# Substitutions in a minibinder for a Dendroctonus ponderosae MD-2-related protein

The target is an MD-2-related lipid-recognition domain-containing protein from Dendroctonus ponderosae.

Target sequence: MLRLIHEYAKLAEERSVCEDKLNITGFDFHKYNRTTKALSVNFTVLEDVTIDNDLEIKTTLYLWKNNDYKKTPFMWSMQTCKVLDNNNFGIQLLMKDSTTQKCPLLKGKHYIRNVSPPDLQGWPSVIPEGKWKLNIEYYKQKQYCFTVEWFAIISKN

Starting minibinder: QKKIPKELVKKFFAALFSGSIDVDLDDFEFEMTIEEAKEAKDFFLEHKDALINGGITEEEFDELLKELQ

Computed backbone of the complex, before any changes:
Amino acid sequence: MLRLIHEYAKLAEERSVCEDKLNITGFDFHKYNRTTKALSVNFTVLEDVTIDNDLEIKTTLYLWKNNDYKKTPFMWSMQTCKVLDNNNFGIQLLMKDSTTQKCPLLKGKHYIRNVSPPDLQGWPSVIPEGKWKLNIEYYKQKQYCFTVEWFAIISKN
Amino acid sequence: QKKIPKELVKKFFAALFSGSIDVDLDDFEFEMTIEEAKEAKDFFLEHKDALINGGITEEEFDELLKELQ
């Protein structure tokens, strides 16, 4: 049985490169309870996020090998509004305390509160054990904005 | 630019995330460069035993490698 242990999450850079569209104003990875860590983010939307002008998310998983994180085949892209509308990853429950529950995300101040990945107990043993990095890139109208890096350990009990 | 067939991705992801992922794979795009596909092939070859033990058949594995060429 595999376990997922979250180590930390961070921004690759402190400020959004697309400050005219979206600006990160707070980023806090913190203990949520004795066994759970969670992410909270404050940000300002300067250009509405809509189905027609969406925020594209590109995700790539890296596995620690030979003293470096190596890219794996686990990579995909998706649109924020599709993720929210179709409840991918159970996102609507994860966003229950957040301003980001549905599109459109209108101009103004927004926050995401206490987002923690669900219990992964019962994941198949096909996933290699080791140190993993989840690299999450955000783009608006093809313009790069920022990257969230999420670091975790996958191990057998 | 290689686009992996979604049917093959669905079989692979079903083995990885059996029973606990609320994901609609039709909402996702699975594209990689030729270089990334070459690296993906190496990764799957290195981890073949884990994939087979996880429920991927040998035929499905061979099909995956063929699509990555």

All structures and binding outcomes here are computer predictions, not measurements.

## Round 1: L16Y

Leu16, in the binder's first helix, rests against the target's Val126. With tyrosine there, the design comes out ahead in the prediction and becomes the reference.

Tyr16 keeps that contact and also reaches the target's Phe74 and Ile127. The larger ring probably spans these hydrophobic loop residues better than leucine can.

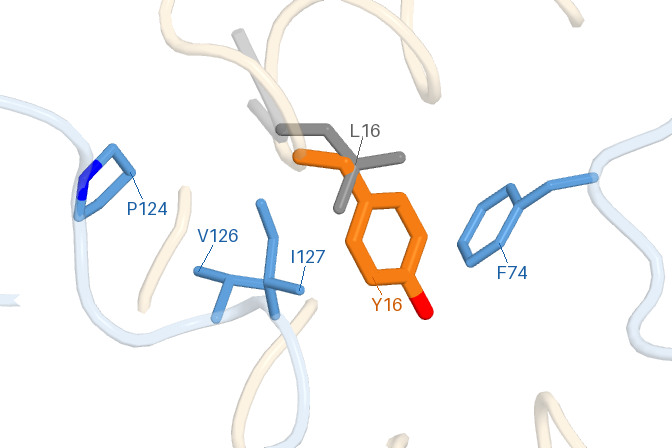
L16Y beside the target's Phe74, Pro124, Val126 and Ile127, with the old side chain gray, the new one orange and target residues blue. Each close-up shows one of several predicted models, with close polar atoms joined by dashes; the discussion ignores those that don't recur across predictions.

## Round 2: F13I/Y16L/E35D/F44Y

In the reference, Tyr16 covers the target's Phe74, Val126 and Ile127, and Phe44 meets its Pro73. The binder's Phe13 and Glu35 have no consistent partners. The prediction puts this variant behind.

Ile13 finds the target's Phe74 and Tyr44 stays on Pro73, but Leu16 holds only Phe74. Undoing the first substitution plausibly contributes, though the others may also cost something.

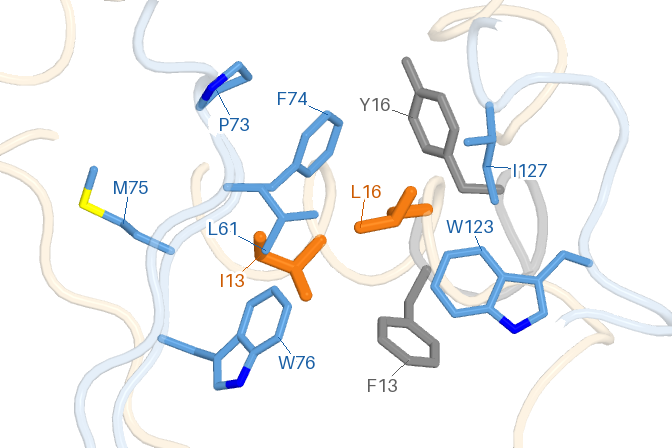
Y16L and F13I, with target residues including Phe74, Trp76 and Ile127.

## Round 3: F28Q/E29N

In a binder loop, Phe28 nestles among the target's Trp76, Met78, Asn88 and Phe89, while Glu29 hydrogen-bonds backbone to backbone with the target's Ser77. The pair falls far behind in the prediction.

No reliable placement emerges, so the new contacts are unknown. Putting polar glutamine into a largely hydrophobic site is the likelier problem, but neither substitution is tested alone.

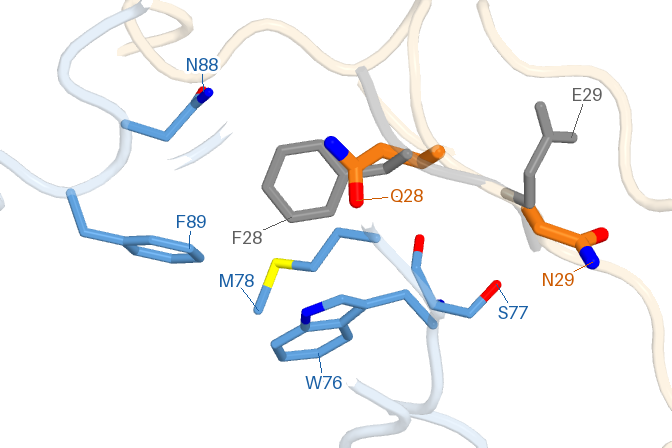
F28Q/E29N laid onto the reference pose, near the target's Trp76, Ser77, Met78, Asn88 and Phe89.

## Round 4: F44Y

Phe44, in the binder's third helix, lies against the target's Pro73. Tyrosine comes out behind in the prediction.

The ring still meets that proline, and contacts elsewhere are both gained and lost, so they offer no clear explanation. Perhaps the added hydroxyl lacks room or a hydrogen-bond partner.

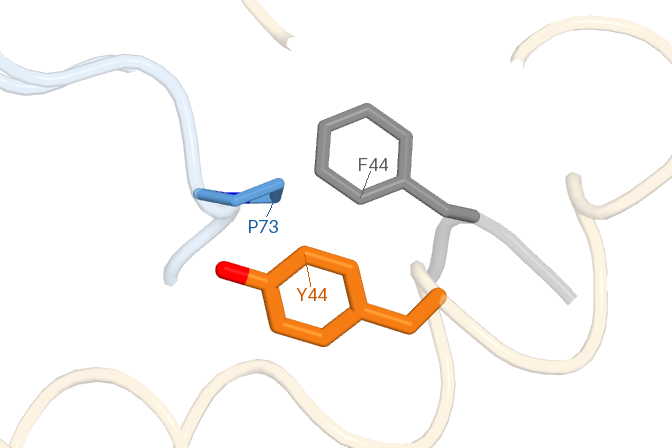
F44Y next to the target's Pro73.

## Round 5: D22Q/E29M

The binder's Asp22 and Glu29 form backbone hydrogen bonds with the target's Phe89 and Ser77, respectively. The variant finishes about level in the prediction, and the reference stays.

Both bonds survive, as they can when only side chains change. Met29 adds contacts with the target's Glu56, Ser77 and Met78, while the binder's Glu36 loses its salt bridge to the target's Lys71. These gains and losses may cancel.

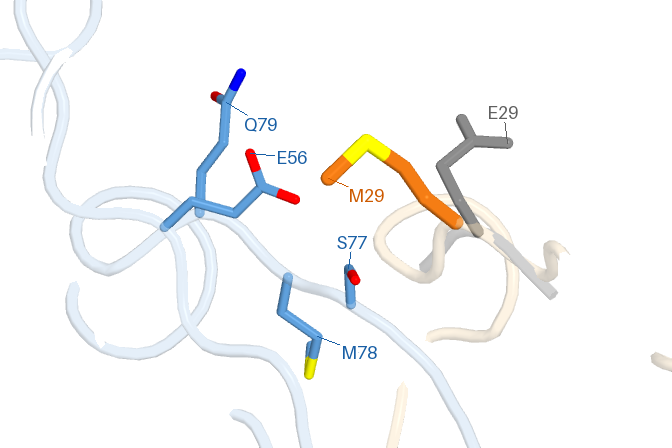
E29M with the target's Glu56, Ser77, Met78 and Gln79.

## Round 6: D22Y/D27I/E46Q/H47L

The binder's Asp22 bonds to the target's Phe89 backbone, and Asp27 touches the target's Lys82 and hydrogen-bonds to its Asn86 and Asn88. In the binder's third helix, Glu46 forms a salt bridge with the target's Lys65, and His47 meets its Pro128. This set lands far behind in the prediction.

The complex is too uncertain to read. Isoleucine cannot make aspartate's side-chain hydrogen bonds, and glutamine cannot form a salt bridge, so lost polar pairing is a possible cause.

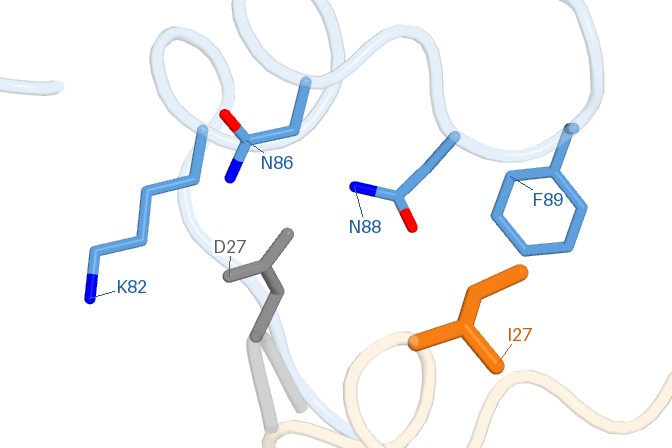
D27I laid onto the reference pose, with the target's Lys82, Asn86, Asn88 and Phe89.

## Round 7: A15I/S18P/E29R/H47Q

The binder's Ala15 grazes the target's Pro124 and Val126, and Ser18 sits against the same proline. Glu29 bonds to the target's Ser77 backbone, and His47 touches its Pro128. Together the substitutions come out ahead in the prediction, and all carry into the new reference.

Ile15, Pro18 and Gln47 keep their predecessors' partners. Arg29 retains the backbone bond and adds a salt bridge to the target's Glu56. Swapping a negative charge for a positive one near that glutamate is an appealing explanation, although its share cannot be isolated.

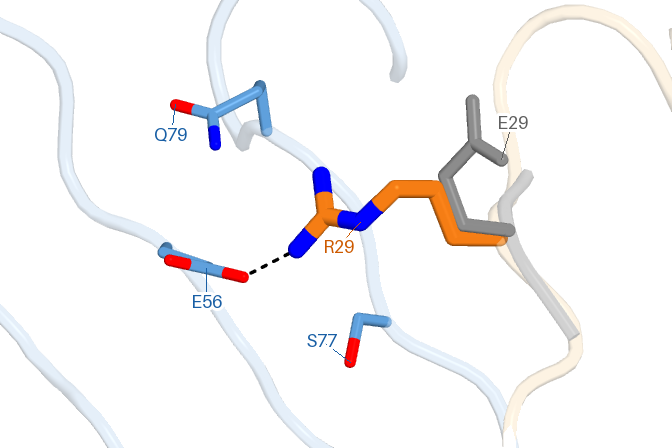
E29R with the target's Glu56, Ser77 and Gln79.

## Round 8: R29Q/F43E

The binder's Arg29 pairs with the target's Glu56 and Ser77, while Phe43 covers the target's Thr72, Pro73, Phe74 and Pro128. In the prediction, the variant drops far behind.

Gln29 keeps only the backbone bond. Glu43 gains a salt bridge to the target's Lys65 but lets go of Phe74 and Pro128. That new charge pair apparently cannot make up for losing both the aromatic ring and the arginine.

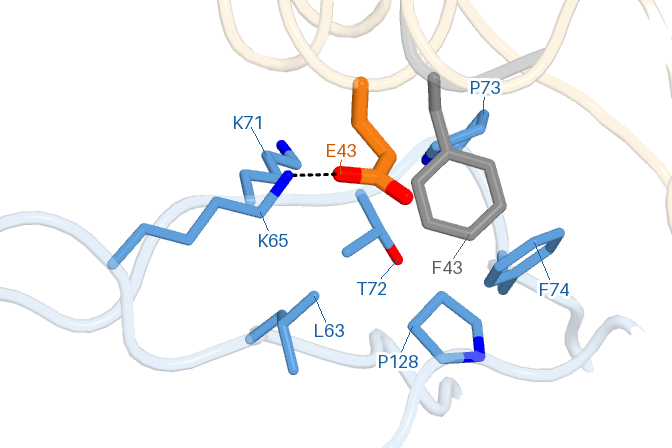
F43E among target residues including Lys65, Pro73, Phe74 and Pro128.

## Round 9: S20F/G54S

Ser20, in the binder's second helix, only brushes the target's Phe89, and Gly54 in the third has no regular target contact. The prediction places this pair ahead, so both join the reference.

Phe20 settles against the target's Trp76 and Phe89, and the binder's Phe13 gains contact with the target's Pro73 and Phe74. Ser54 stays off the interface. Covering an aromatic patch that serine left open probably helps, though Ser54 could contribute through the binder's fold.

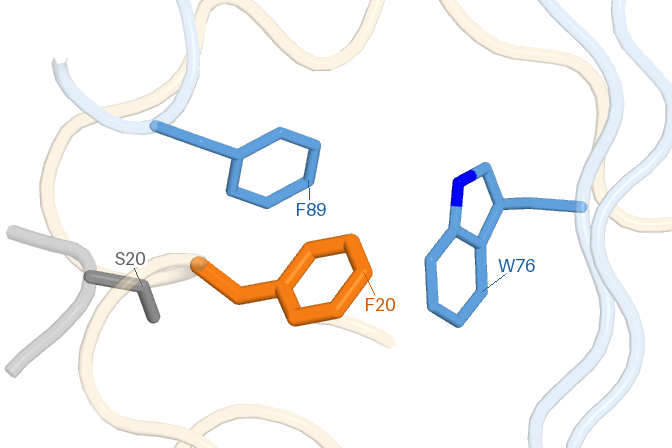
S20F, with the old binder laid onto the new pose, beside the target's Trp76 and Phe89.

## Round 10: E36A

Glu36, in the binder's third helix, touches the target's Met75 and forms a salt bridge with its Lys71. Alanine comes out behind in the prediction.

Ala36 still touches both residues but has no charge to offer. The lost bridge is a likely cost, although hydrogen bonds from the binder's Asp24 and Asp27 to the target's Asn88 also disappear.

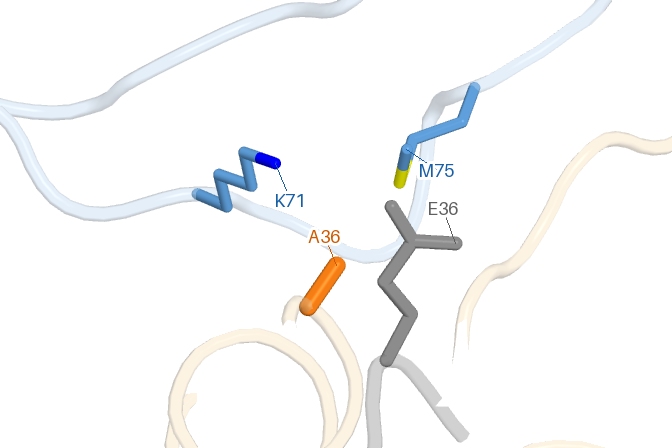
E36A with the target's Lys71 and Met75.

## Round 11: F44Y/E58K

The binder's Phe44 now contacts the target's Pro73 and Phe74, whereas Glu58 lies off the interface in the fourth helix. This variant ends far behind in the prediction.

Tyr44 keeps only the proline, and Lys58 finds no partner. The direction agrees with round 4, but the larger drop could reflect the changed reference or the charge reversal.

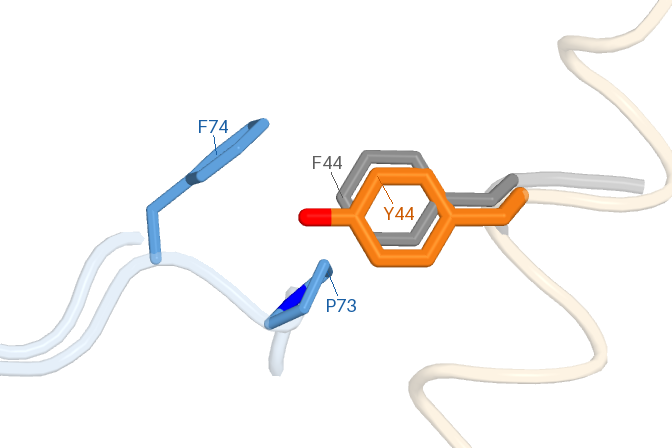
F44Y beside the target's Pro73 and Phe74.

## Round 12: L65I

Leu65, in the binder's fourth helix, makes no lasting contact with the target. Isoleucine leaves the prediction essentially unchanged and is not kept.

Ile65 also stays clear of the target. Exchanging similar hydrophobic residues here probably disturbs little.

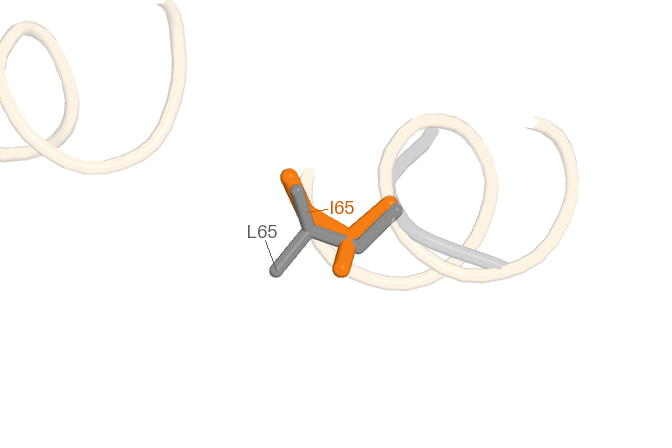
L65I, with no target residue close enough to be drawn.

## Round 13: F13I/Y16L/F17Y/F43A

The binder's Phe13, Tyr16, Phe17 and Phe43 all touch the target's Phe74. On the target, Phe13 also reaches Pro73 and Trp76; Tyr16 reaches Val126, Ile127 and Pro128; Phe17 reaches Leu61 and Trp123; and Phe43 reaches Thr72, Pro73 and Pro128. The combination comes out far behind in the prediction.

No dependable binding arrangement is found. Removing several rings and adding a hydroxyl to another may dismantle the hydrophobic cluster around that shared target residue.

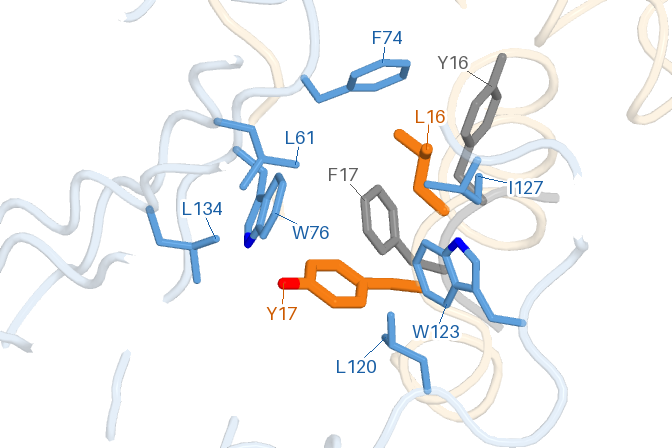
Y16L and F17Y, with target residues including Leu61, Phe74, Trp123 and Ile127.

## Round 14: Y16L/F17N/D27L/Q47V

The binder's Tyr16 and Phe17 belong to the cluster around the target's Phe74. Asp27 hydrogen-bonds to the target's Asn86 and Asn88, and Gln47 rests on its Pro128. The prediction leaves this design far behind.

Leu16 loses the target's Pro128, and Val47 only skims it. Asn17 keeps the target's Trp123 but gives up Leu61 and Phe74, while Leu27 makes no hydrogen bonds. A polar residue in a greasy site and a greasy one in a polar site could both hurt.

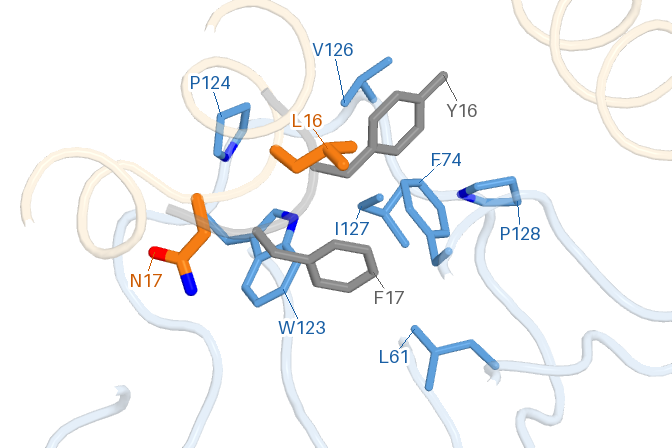
Y16L and F17N, with target residues including Leu61, Phe74, Trp123 and Pro128.

## Round 15: Y16F/F17Q/E31F/F43Y

The binder's Tyr16, Phe17 and Phe43 surround the target's Phe74, with Tyr16 and Phe43 also meeting its Pro128. Glu31 lightly touches the target's Met75. Here the variant trails far behind in the prediction.

Phe16 and Tyr43 both lose the target's Pro128, Gln17 trades its Leu61 and Phe74 for Phe89, and Phe31 stays peripheral. As in round 14, a polar amide at binder position 17 is a suspect, though never isolated.

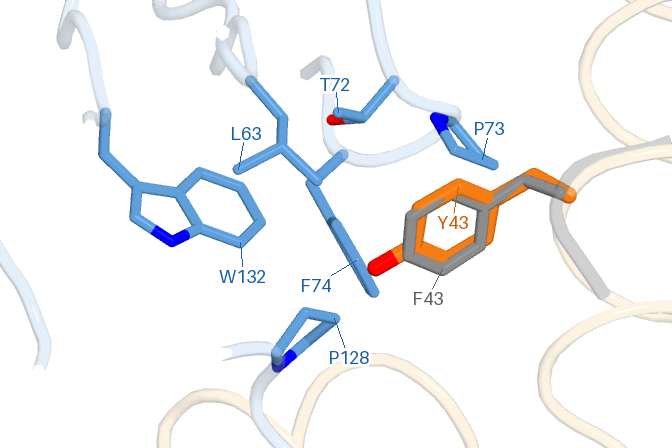
F43Y with target residues including Thr72, Pro73, Phe74 and Pro128.

## Round 16: F13M/E39G

The binder's Phe13 lies across the target's Pro73, Phe74 and Trp76, and Glu39 makes glancing contact with its Lys71. The result is about a tie in the prediction, so the reference stands.

Met13 retains both aromatic partners, while Gly39 has no steady contact. A flexible hydrophobic chain seems able to replace this particular ring.

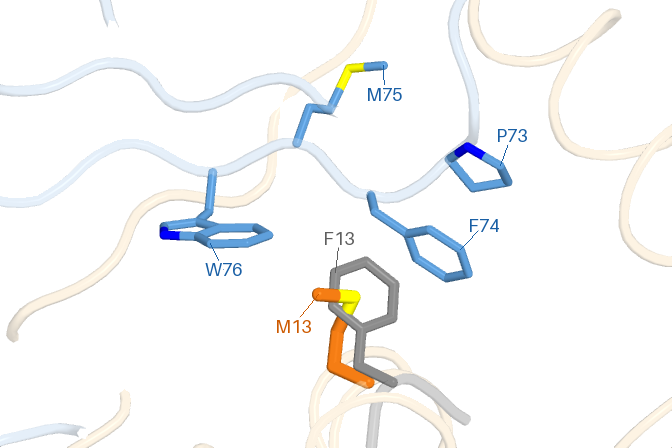
F13M with the target's Pro73, Phe74, Met75 and Trp76.

## Round 17: F28Y/R29K/E36L/F44W

The binder's Phe28 sits among the target's Trp76, Met78, Asn88 and Phe89, and Phe44 meets its Pro73 and Phe74. Arg29 and Glu36 form salt bridges with the target's Glu56 and Lys71, respectively. These substitutions come out far behind in the prediction.

Tyr28 adds a hydrogen bond to the target's Asn88, and Trp44 keeps the old partners. Both salt bridges vanish, however, and Lys29 ends up near the target's like-charged Lys142. Poorer electrostatics may combine with crowding from the larger rings.

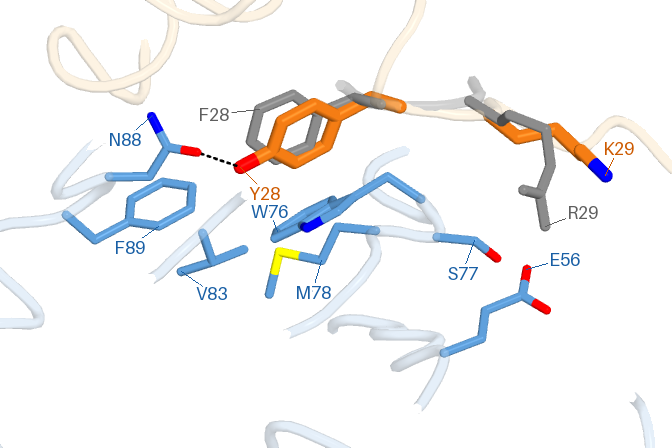
F28Y and R29K, with target residues including Glu56, Trp76, Asn88 and Phe89.

## The best design and what the predictions favor

The reference from round 9 is the best overall and comes out far ahead of the start in the prediction, with a confidently modelled interface. It carries A15I/L16Y/S18P/S20F/E29R/H47Q/G54S.

Final sequence: QKKIPKELVKKFFAIYFPGFIDVDLDDFRFEMTIEEAKEAKDFFLEQKDALINSGITEEEFDELLKELQ

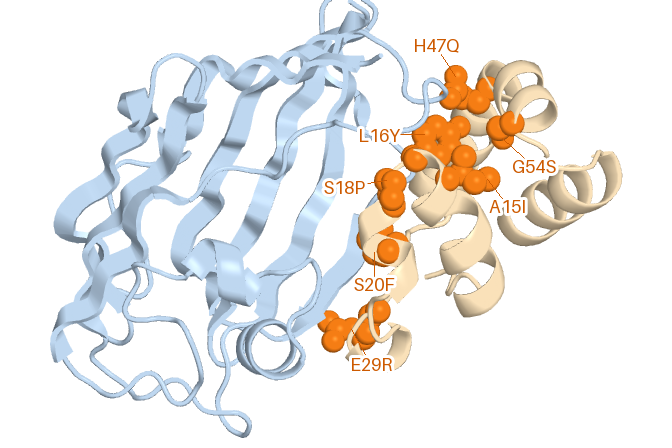
The final complex, with the target pale blue, the binder pale orange and side chains that differ from the start as orange spheres.

The predictions favor broad aromatic coverage of this target. The binder's Tyr16, Phe17, Phe43 and Phe44 gather around the target's Phe74 and extend to Pro73, Trp123 and the Val126 to Pro128 loop. Single substitutions support tyrosine over leucine at binder position 16 and phenylalanine over tyrosine at 44, while 13 appears to accept methionine. The binder's Phe20 and Phe28 cover another patch at the target's Trp76 and Phe89.

Around these patches, the favored design offers complementary polar groups: Arg29 for the target's Glu56, Glu36 for Lys71, Glu46 for Lys65, and Asp27 for Asn86 and Asn88. The backbone of binder position 29 also bonds to the target's Ser77, and several side chains preserve that bond.

The predictions argue against removing the charge at binder position 36 or adding a hydroxyl at 44. Less certainly, because these substitutions only come in groups, they disfavor polar residues at 17 and 28, small or charged ones at 43, and hydrophobic ones at 27.